The starting design was a 63-residue minibinder, three helices and a short strand, set against an XRE family transcriptional regulator from Spirochaetota (the target sequence may be one domain of it). All structures and binding effects described here were predicted, and none came from measurement.

Target sequence: MLAVVKKPHIEISGDNIPSKLIKFLTDNYKKVEIINDDDILVDITKTSWYLENASTMSKPGDILKRYRKRAGLSQKELGDKLGIAKQNISAMERGTRGISKANAHKLAELFKTSPAKFI

Starting design: SPVDELKDIIDKYVGKAVRENGGPMTLKEAKEYLDELETLNRAHGVVDPLLIRDVRELIEANQ

Predicted complex (target, then binder):
Amino acid sequence: MLAVVKKPHIEISGDNIPSKLIKFLTDNYKKVEIINDDDILVDITKTSWYLENASTMSKPGDILKRYRKRAGLSQKELGDKLGIAKQNISAMERGTRGISKANAHKLAELFKTSPAKFI
Amino acid sequence: SPVDELKDIIDKYVGKAVRENGGPMTLKEAKEYLDELETLNRAHGVVDPLLIRDVRELIEANQ
């Protein structure tokens, strides 16, 4: 958190500025700007770890879509292999339908990977 | 499982930020994310130290 008084120029920074101090500043000075951690934006997706590991930490549906496309399978063809409708594969990939433990094991066997990627 | 918990934490913070904002999250959310990652790692040791380092450094650069 950062509190800025413009006239006179005063800056106070800290993890948690006491509310009594904020009230004193706002009661005694006309222009007080409060910048909270809620107002500062940071982008985790630009970090080295995320860039190298995003594919393994994506949602199960995104991982499913990547494995399906690598195998050259349509949603219908994958559904046929699992014994479920194309619409259920589509919903799993969008994240609106969960992937059951049973289906995760079938997917792991089909794609020769760990069921943990889909759960 | 601890690995599932890690995936849930990543989805809760980074997944949400990507879906809602295209990537960015608030510094407050980043601090909460780091706290949850560190807590899970103290309990189970399943979090890559490089993940924790990158999040910590990003927070520190913006304070």

The binder's strand paired with the target's through a backbone hydrogen bond from binder M25 to target V42. Beside it, the start of the second helix held target D37 and I40. The first and third helices covered a largely hydrophobic patch made of target V42, I44, W49, Y50 and M57. Each mutant was built from the incumbent, the best design up to that point, and every mutated position is the binder's.

The first mutant changed K to Q at position 7 and V to L at position 14. K7 had grazed target T56 and M57, while V14 rested on target I44 and Y50. Predicted affinity was about that of the incumbent, which stayed. Q7 hydrogen-bonded to target S58 and lay against R66, and L14 extended to target W49 and M57. Binder I10 lost target M57, however, so the larger leucine may mostly have redistributed the packing.

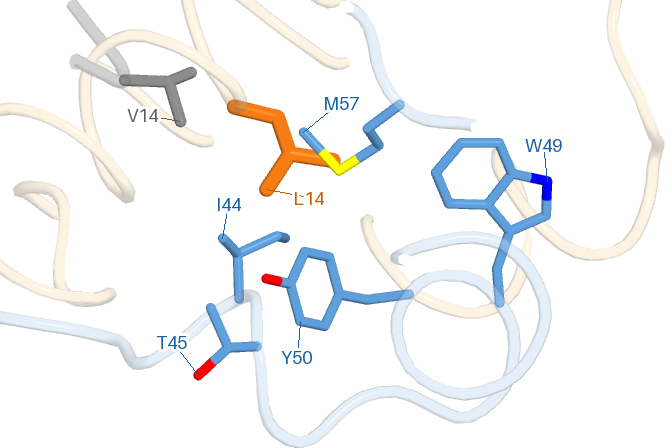
V to L at position 14 among target I44, W49, Y50 and M57, with the old side chain gray, the new one orange and target residues blue. Each close-up shows one of several predicted models, with close polar atoms joined by dashes; the text goes by what most predictions agree on, which may be fewer bonds.

Next came D to Y at position 4, K to V at 31 and L to E at 58. D4 had no steady contact, K31 formed a salt bridge with target D37, and L58 lay on target V42 and I44. Computed binding fell far below the incumbent's, and the mutant could not be placed reliably. Removing a charge pair and putting a carboxylate on a hydrophobic surface were both plausible causes.

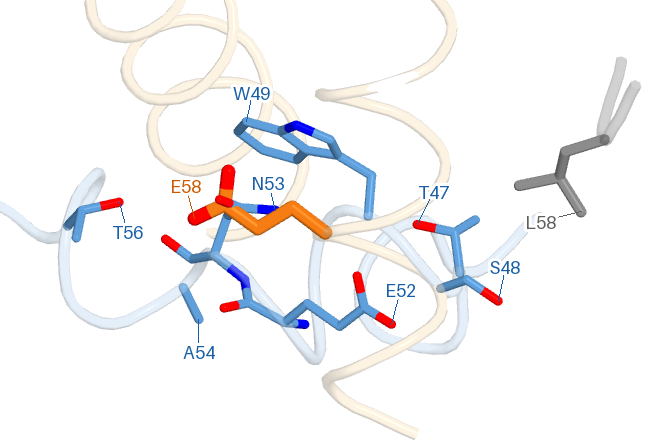
L to E at position 58, overlaid on the incumbent's pose, near target T47, S48 and W49.

D to V at position 4 was paired with G to N at 23. D4 was free of lasting contacts, and G23, in the loop before the strand, skimmed target V42 through T45. The pair made for a worse predicted binder, with an uncertain placement. Glycine may have suited this close approach because it needs so little room.

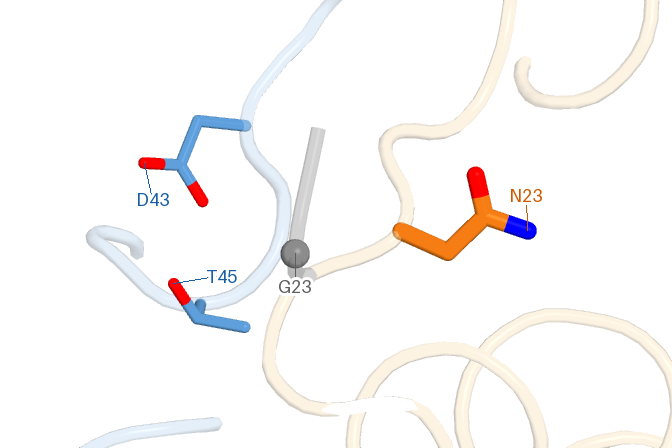
G to N at position 23 beside target D43 and T45.

Another mutant combined K to Y at position 7, L to F at 27 and K to Q at 28. K7 was peripheral, but L27 and K28 both made backbone hydrogen bonds to target D37, and L27 also bonded to and packed against target I40. Modelling suggested much poorer binding and gave no dependable pose. Backbone bonds need no particular side chain, so added bulk or the loss of positive charge near target D37 seemed likelier causes.

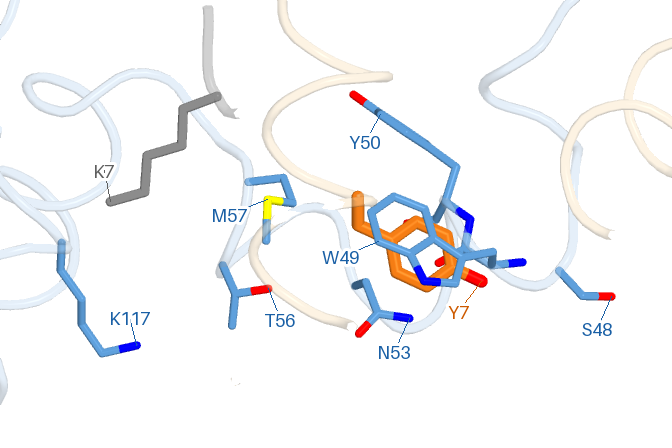
K to Y at position 7, overlaid on the incumbent's pose, near target W49, T56 and M57.

K to P at position 31, L to W at 51 and D to E at 54 went in together. K31 had paired with target D37, L51 leaned on target W49, and D54 touched target T47 while hydrogen-bonding to the backbone of S48 and W49. The predicted effect was strongly unfavorable, and no clear binding mode emerged. Proline could have disrupted the second helix, and the two larger side chains could have crowded target W49.

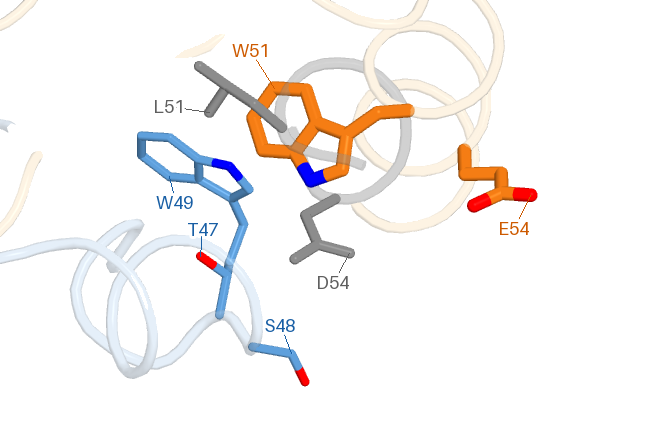
L to W at position 51 and D to E at 54, overlaid on the incumbent's pose, by target T47, S48 and W49.

R to Q at position 19 came with L to S at 51. R19 had no regular partner, whereas L51 packed against target W49. Predicted binding was greatly reduced, and the binder's position was left unresolved. The serine was the more natural suspect, being too small and polar to cover an indole ring as leucine had.

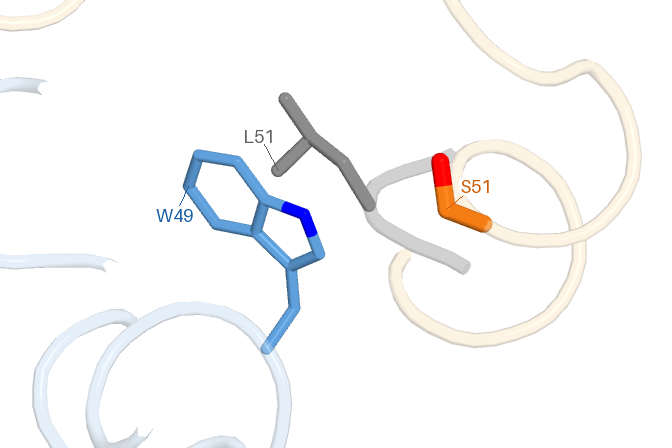
L to S at position 51, overlaid on the incumbent's pose, next to target W49.

The following mutant changed K to L at position 7 and M to L at 25. K7 had only brushed target T56 and M57, while M25 paired with target V42 and rested on I44. Predicted affinity showed no real departure from the incumbent, which was kept. L7 lay against target R66, and L25 preserved both of methionine's interactions, so either hydrophobic side chain apparently served on the strand.

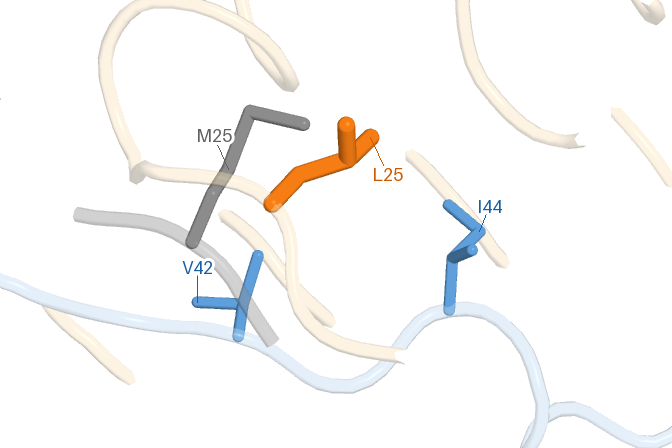
M to L at position 25 against target V42 and I44.

K to Y at position 7 returned, this time with G to F at 23. Both old residues had made only glancing contact, K7 with target T56 and M57 and G23 with target V42 through T45. The computed outcome was negative for binding, with no trustworthy pose. Like the earlier asparagine, phenylalanine may have lacked room in the loop, though the tyrosine could also have contributed.

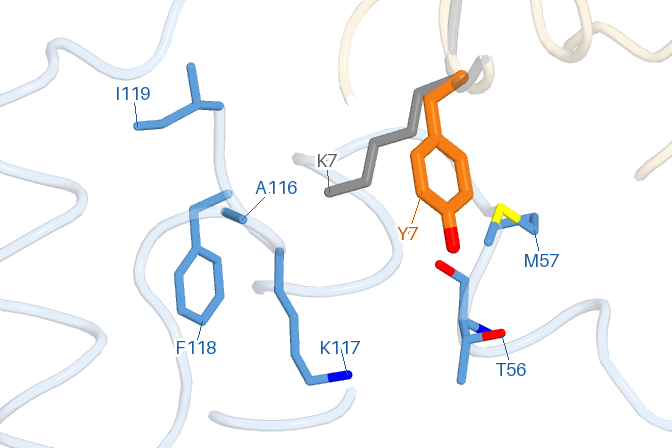
K to Y at position 7, overlaid on the incumbent's pose, near target T56, M57 and K117.

K to L at position 7 was then combined with V to Y at 18. K7 sat at the edge of target T56 and M57, and V18 at the edge of target T45 and Y50. This made for a worse binder in the prediction, and its placement was unsure. Since L7 had been tolerated in another mutant, suspicion fell on the rigid tyrosine ring, though there were no contacts to confirm this.

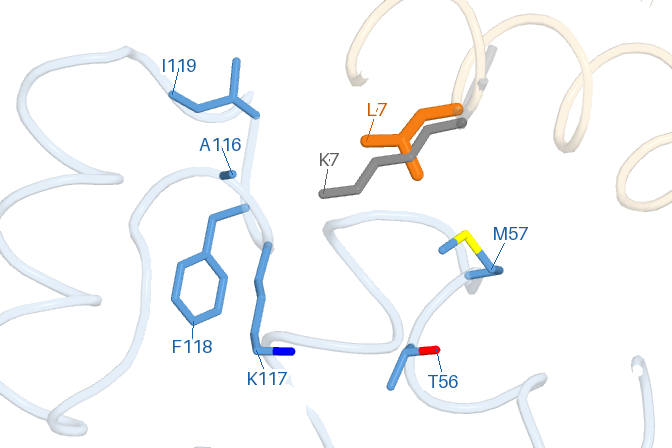
K to L at position 7, overlaid on the incumbent's pose, near target T56, M57 and K117.

M to L at position 25 was retried with D to E at 54. M25 had held target V42 and I44, and D54 had fitted against target T47, S48 and W49. Modelling suggested poorer binding and settled on no firm pose. L25 had been accepted before, which pointed to the glutamate, whose extra carbon may have carried its carboxylate past the target's backbone amides.

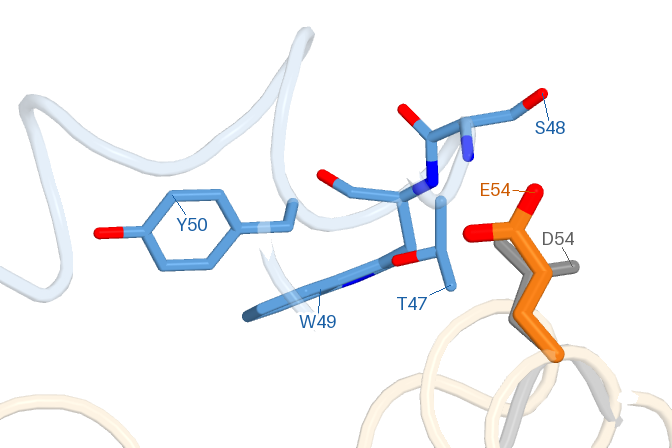
D to E at position 54, overlaid on the incumbent's pose, by target T47, S48 and W49.

The next mutations were P to L at position 24 and L to V at 50. P24 had lain on target L41 and D43, and L50 just reached target W49. The predicted effect was strongly favorable, and this mutant became the incumbent, carrying both mutations forward. L24 packed against target D43, while V50 only skirted target S48 and W49. Elsewhere, binder D11 gained a salt bridge to target K117 and binder V18 settled on target Y50, although binder Y33 and V55 lost target I44. The local contacts did little to explain the gain. Leucine suits a strand better than proline does, and may have let the binder reseat itself.

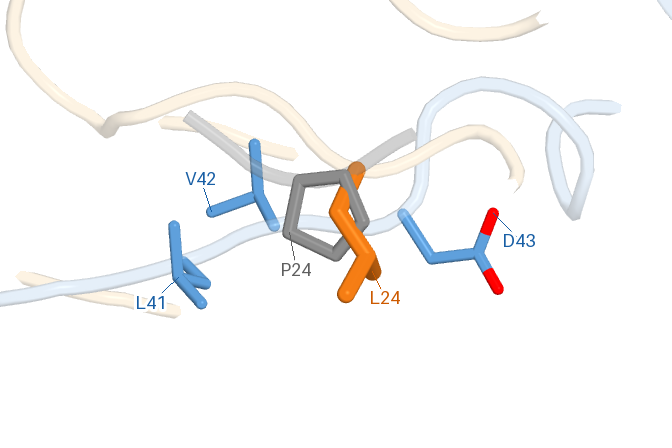
P to L at position 24 along target L41, V42 and D43.

On this background came G to N at position 15, R to K at 19 and L to F at 27. G15 had grazed target M57, R19 lay against target K117 despite their like charges, and L27 held target D37 and I40. Predicted binding was reduced. F27 kept leucine's contacts and N15 bonded to the backbone of target S58, but K19 made only faint contact. Binder D11 traded target K117 for S58 and R66, and binder I10 lost target M57, suggesting a less favorable seating of the first helix.

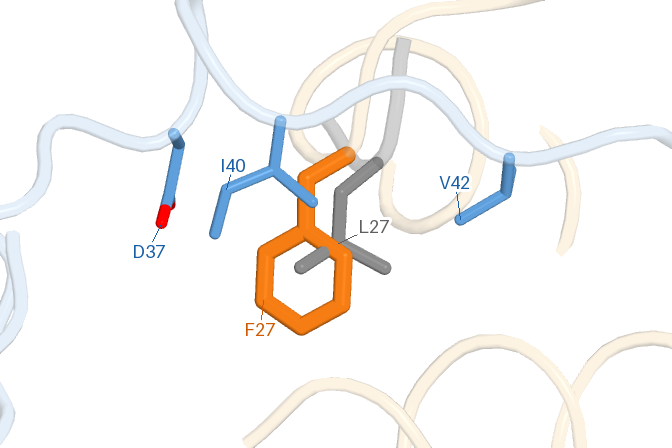
L to F at position 27 beside target D37, I40 and V42.

D to N at position 8 was joined by L to E at 58. In the incumbent, D8 formed salt bridges with target R66 and R70, and L58 covered target V42 and I44. Predicted affinity declined steeply. N8 hydrogen-bonded to target K59 in place of the salt bridges, and E58 lay on target I44 and T47, having left V42. Lost charge pairing and an acid against a hydrophobic surface could each have been costly.

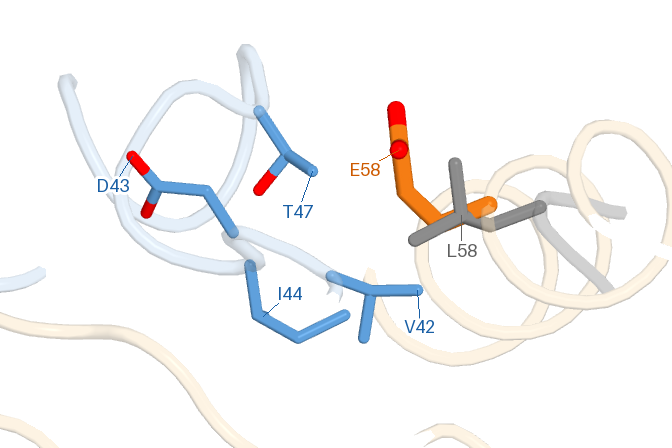
L to E at position 58 near target V42, I44 and T47.

Another mutant made P to A at position 2, V to R at 18 and D to S at 54. P2 had no steady contact, V18 rested on target Y50, and D54 touched target T47 and hydrogen-bonded to S48 and W49. The computed outcome was positive for binding, and all three mutations passed into a new incumbent. A2 remained unengaged, and R18 both packed on target Y50 and hydrogen-bonded to it, as a flexible chain with a polar tip can. S54 still touched target T47 and bonded to S48 and the W49 backbone, perhaps more cheaply without a charge to desolvate. The credit could not be divided among the three.

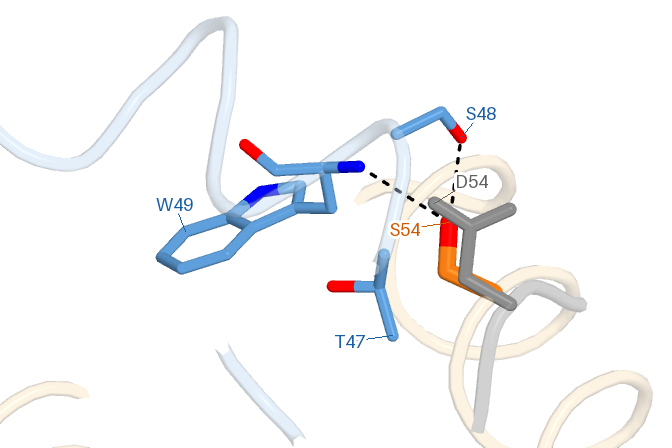
D to S at position 54 against target T47, S48 and W49.

E to D at position 5 followed, with V to F at 14. E5 had no regular partner, while V14 now nestled among target I44, Y50 and M57. The pair made for a much worse predicted binder. D5 found no partner either, and F14 packed on target I44 and W49 but left Y50 and M57. Binder R18 also lost its hydrogen bond to target Y50. The ring was probably too large for a site that had taken valine or leucine.

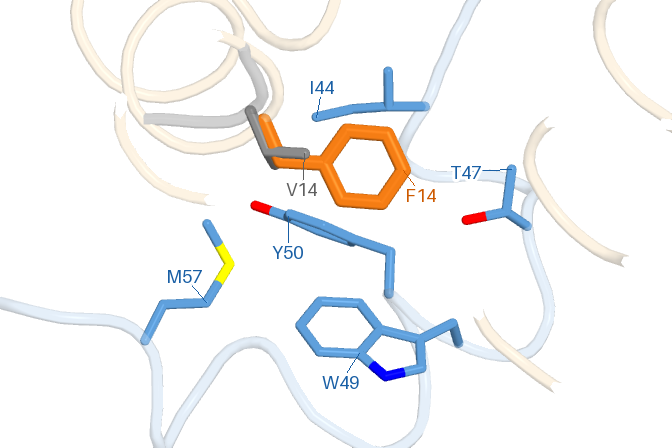
V to F at position 14 among target I44, W49, Y50 and M57.

D to P at position 4 accompanied E to L at 20. D4 by now lay against target R66, and E20 brushed target A116. Modelling suggested far poorer binding. P4 only grazed target R66 and R70, L20 still hardly reached target A116, and binder I10 lost target M57. These shifts were small for so large a drop. Proline may have disturbed the first helix, or two acids may have been missed near a basic surface.

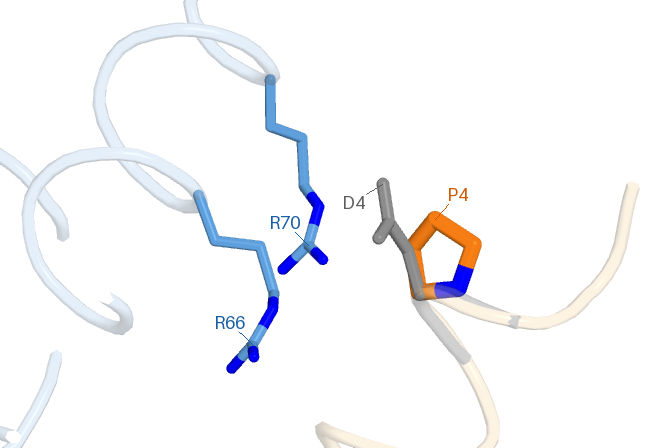
D to P at position 4 near target R66 and R70.

R to I at position 18, E to R at 20 and V to N at 50 were made together. R18 had packed on and bonded to target Y50, E20 skimmed target A116, and V50 now rested on target W49. The predicted effect was strongly unfavorable. I18 packed on target Y50 and M57 without the hydrogen bond, R20 made only slight contact with target S114 and A116, and N50 scarcely met target W49. Weakened contacts with both aromatic residues were a likely reason.

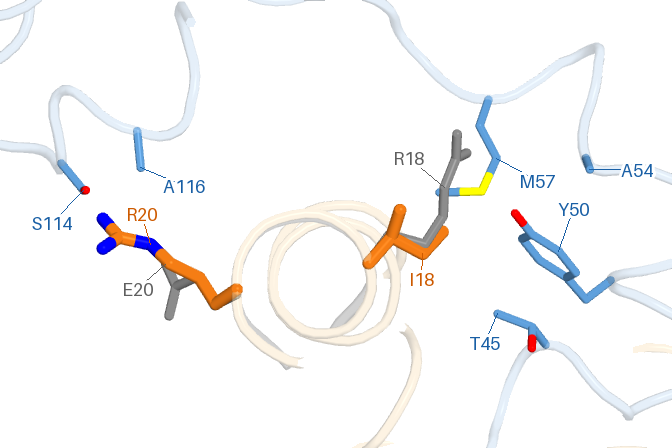
R to I at position 18 and E to R at 20, with target Y50, M57, S114 and A116.

A further mutant changed D to L at position 4, R to Q at 18 and L to V at 51. The old residues had packed on target R66, Y50 and W49 respectively, with R18 also hydrogen-bonded. Predicted binding was greatly reduced, and no reliable pose was found. The shorter side chains at 18 and 51 may have fallen short of their aromatic partners, although the loss of D4 could also have mattered.

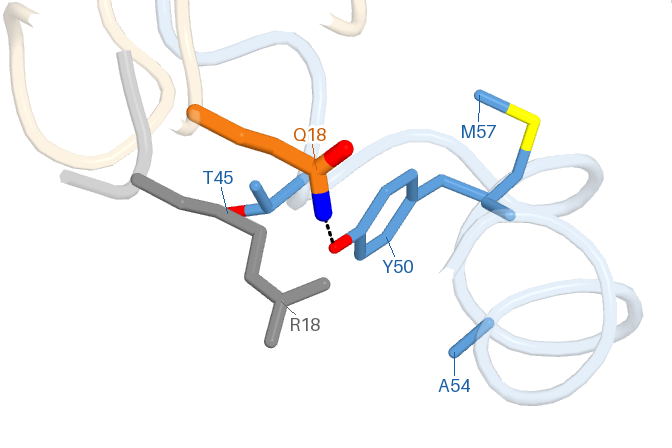
R to Q at position 18, overlaid on the incumbent's pose, near target T45, Y50 and M57.

The best design overall carried P to A at position 2, V to R at 18, P to L at 24, L to V at 50 and D to S at 54. It was predicted to bind far better than the start, with a confidently modelled interface.

Final design: SAVDELKDIIDKYVGKARRENGGLMTLKEAKEYLDELETLNRAHGVVDPVLIRSVRELIEANQ

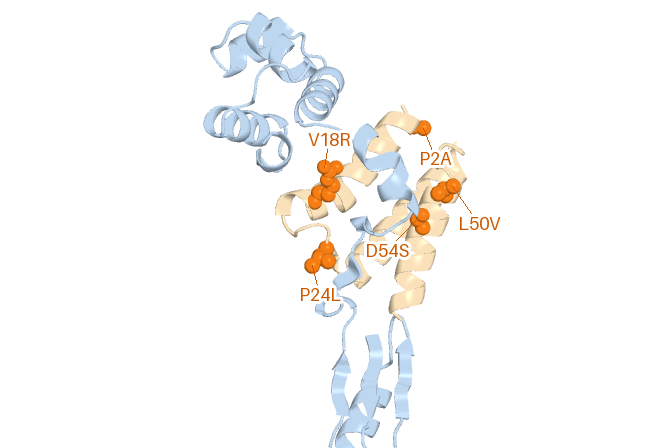
The whole final complex, with the target pale blue, the binder pale orange and the side chains that differ from the start as orange spheres.

Although no mutation was tested alone, the predictions favored aliphatic side chains of moderate size over the target's hydrophobic patch: binder I10, V50 and L51 on target W49, binder V14 among target I44, Y50 and M57, and binder L58 on target V42 and I44. They also favored an intact strand pairing, with glycine at binder position 23, leucine at 24 and methionine or leucine at 25, followed by backbone bonds from binder L27 and K28 to target D37. Around this core, the favored design had arginine at 18 for target Y50 and a short polar residue at 54 for target S48 and W49. Its charges were complementary, with binder D8 facing target R66 and R70, binder D11 facing target K117, and binder K31 facing target D15 and D37.

The predictions argued against aromatic rings at binder positions 7, 14, 18, 23, 27 and 51, glutamate at 54 or 58, smaller residues at 51, proline at 4 or 31, and removal of the charges at 8 or 31.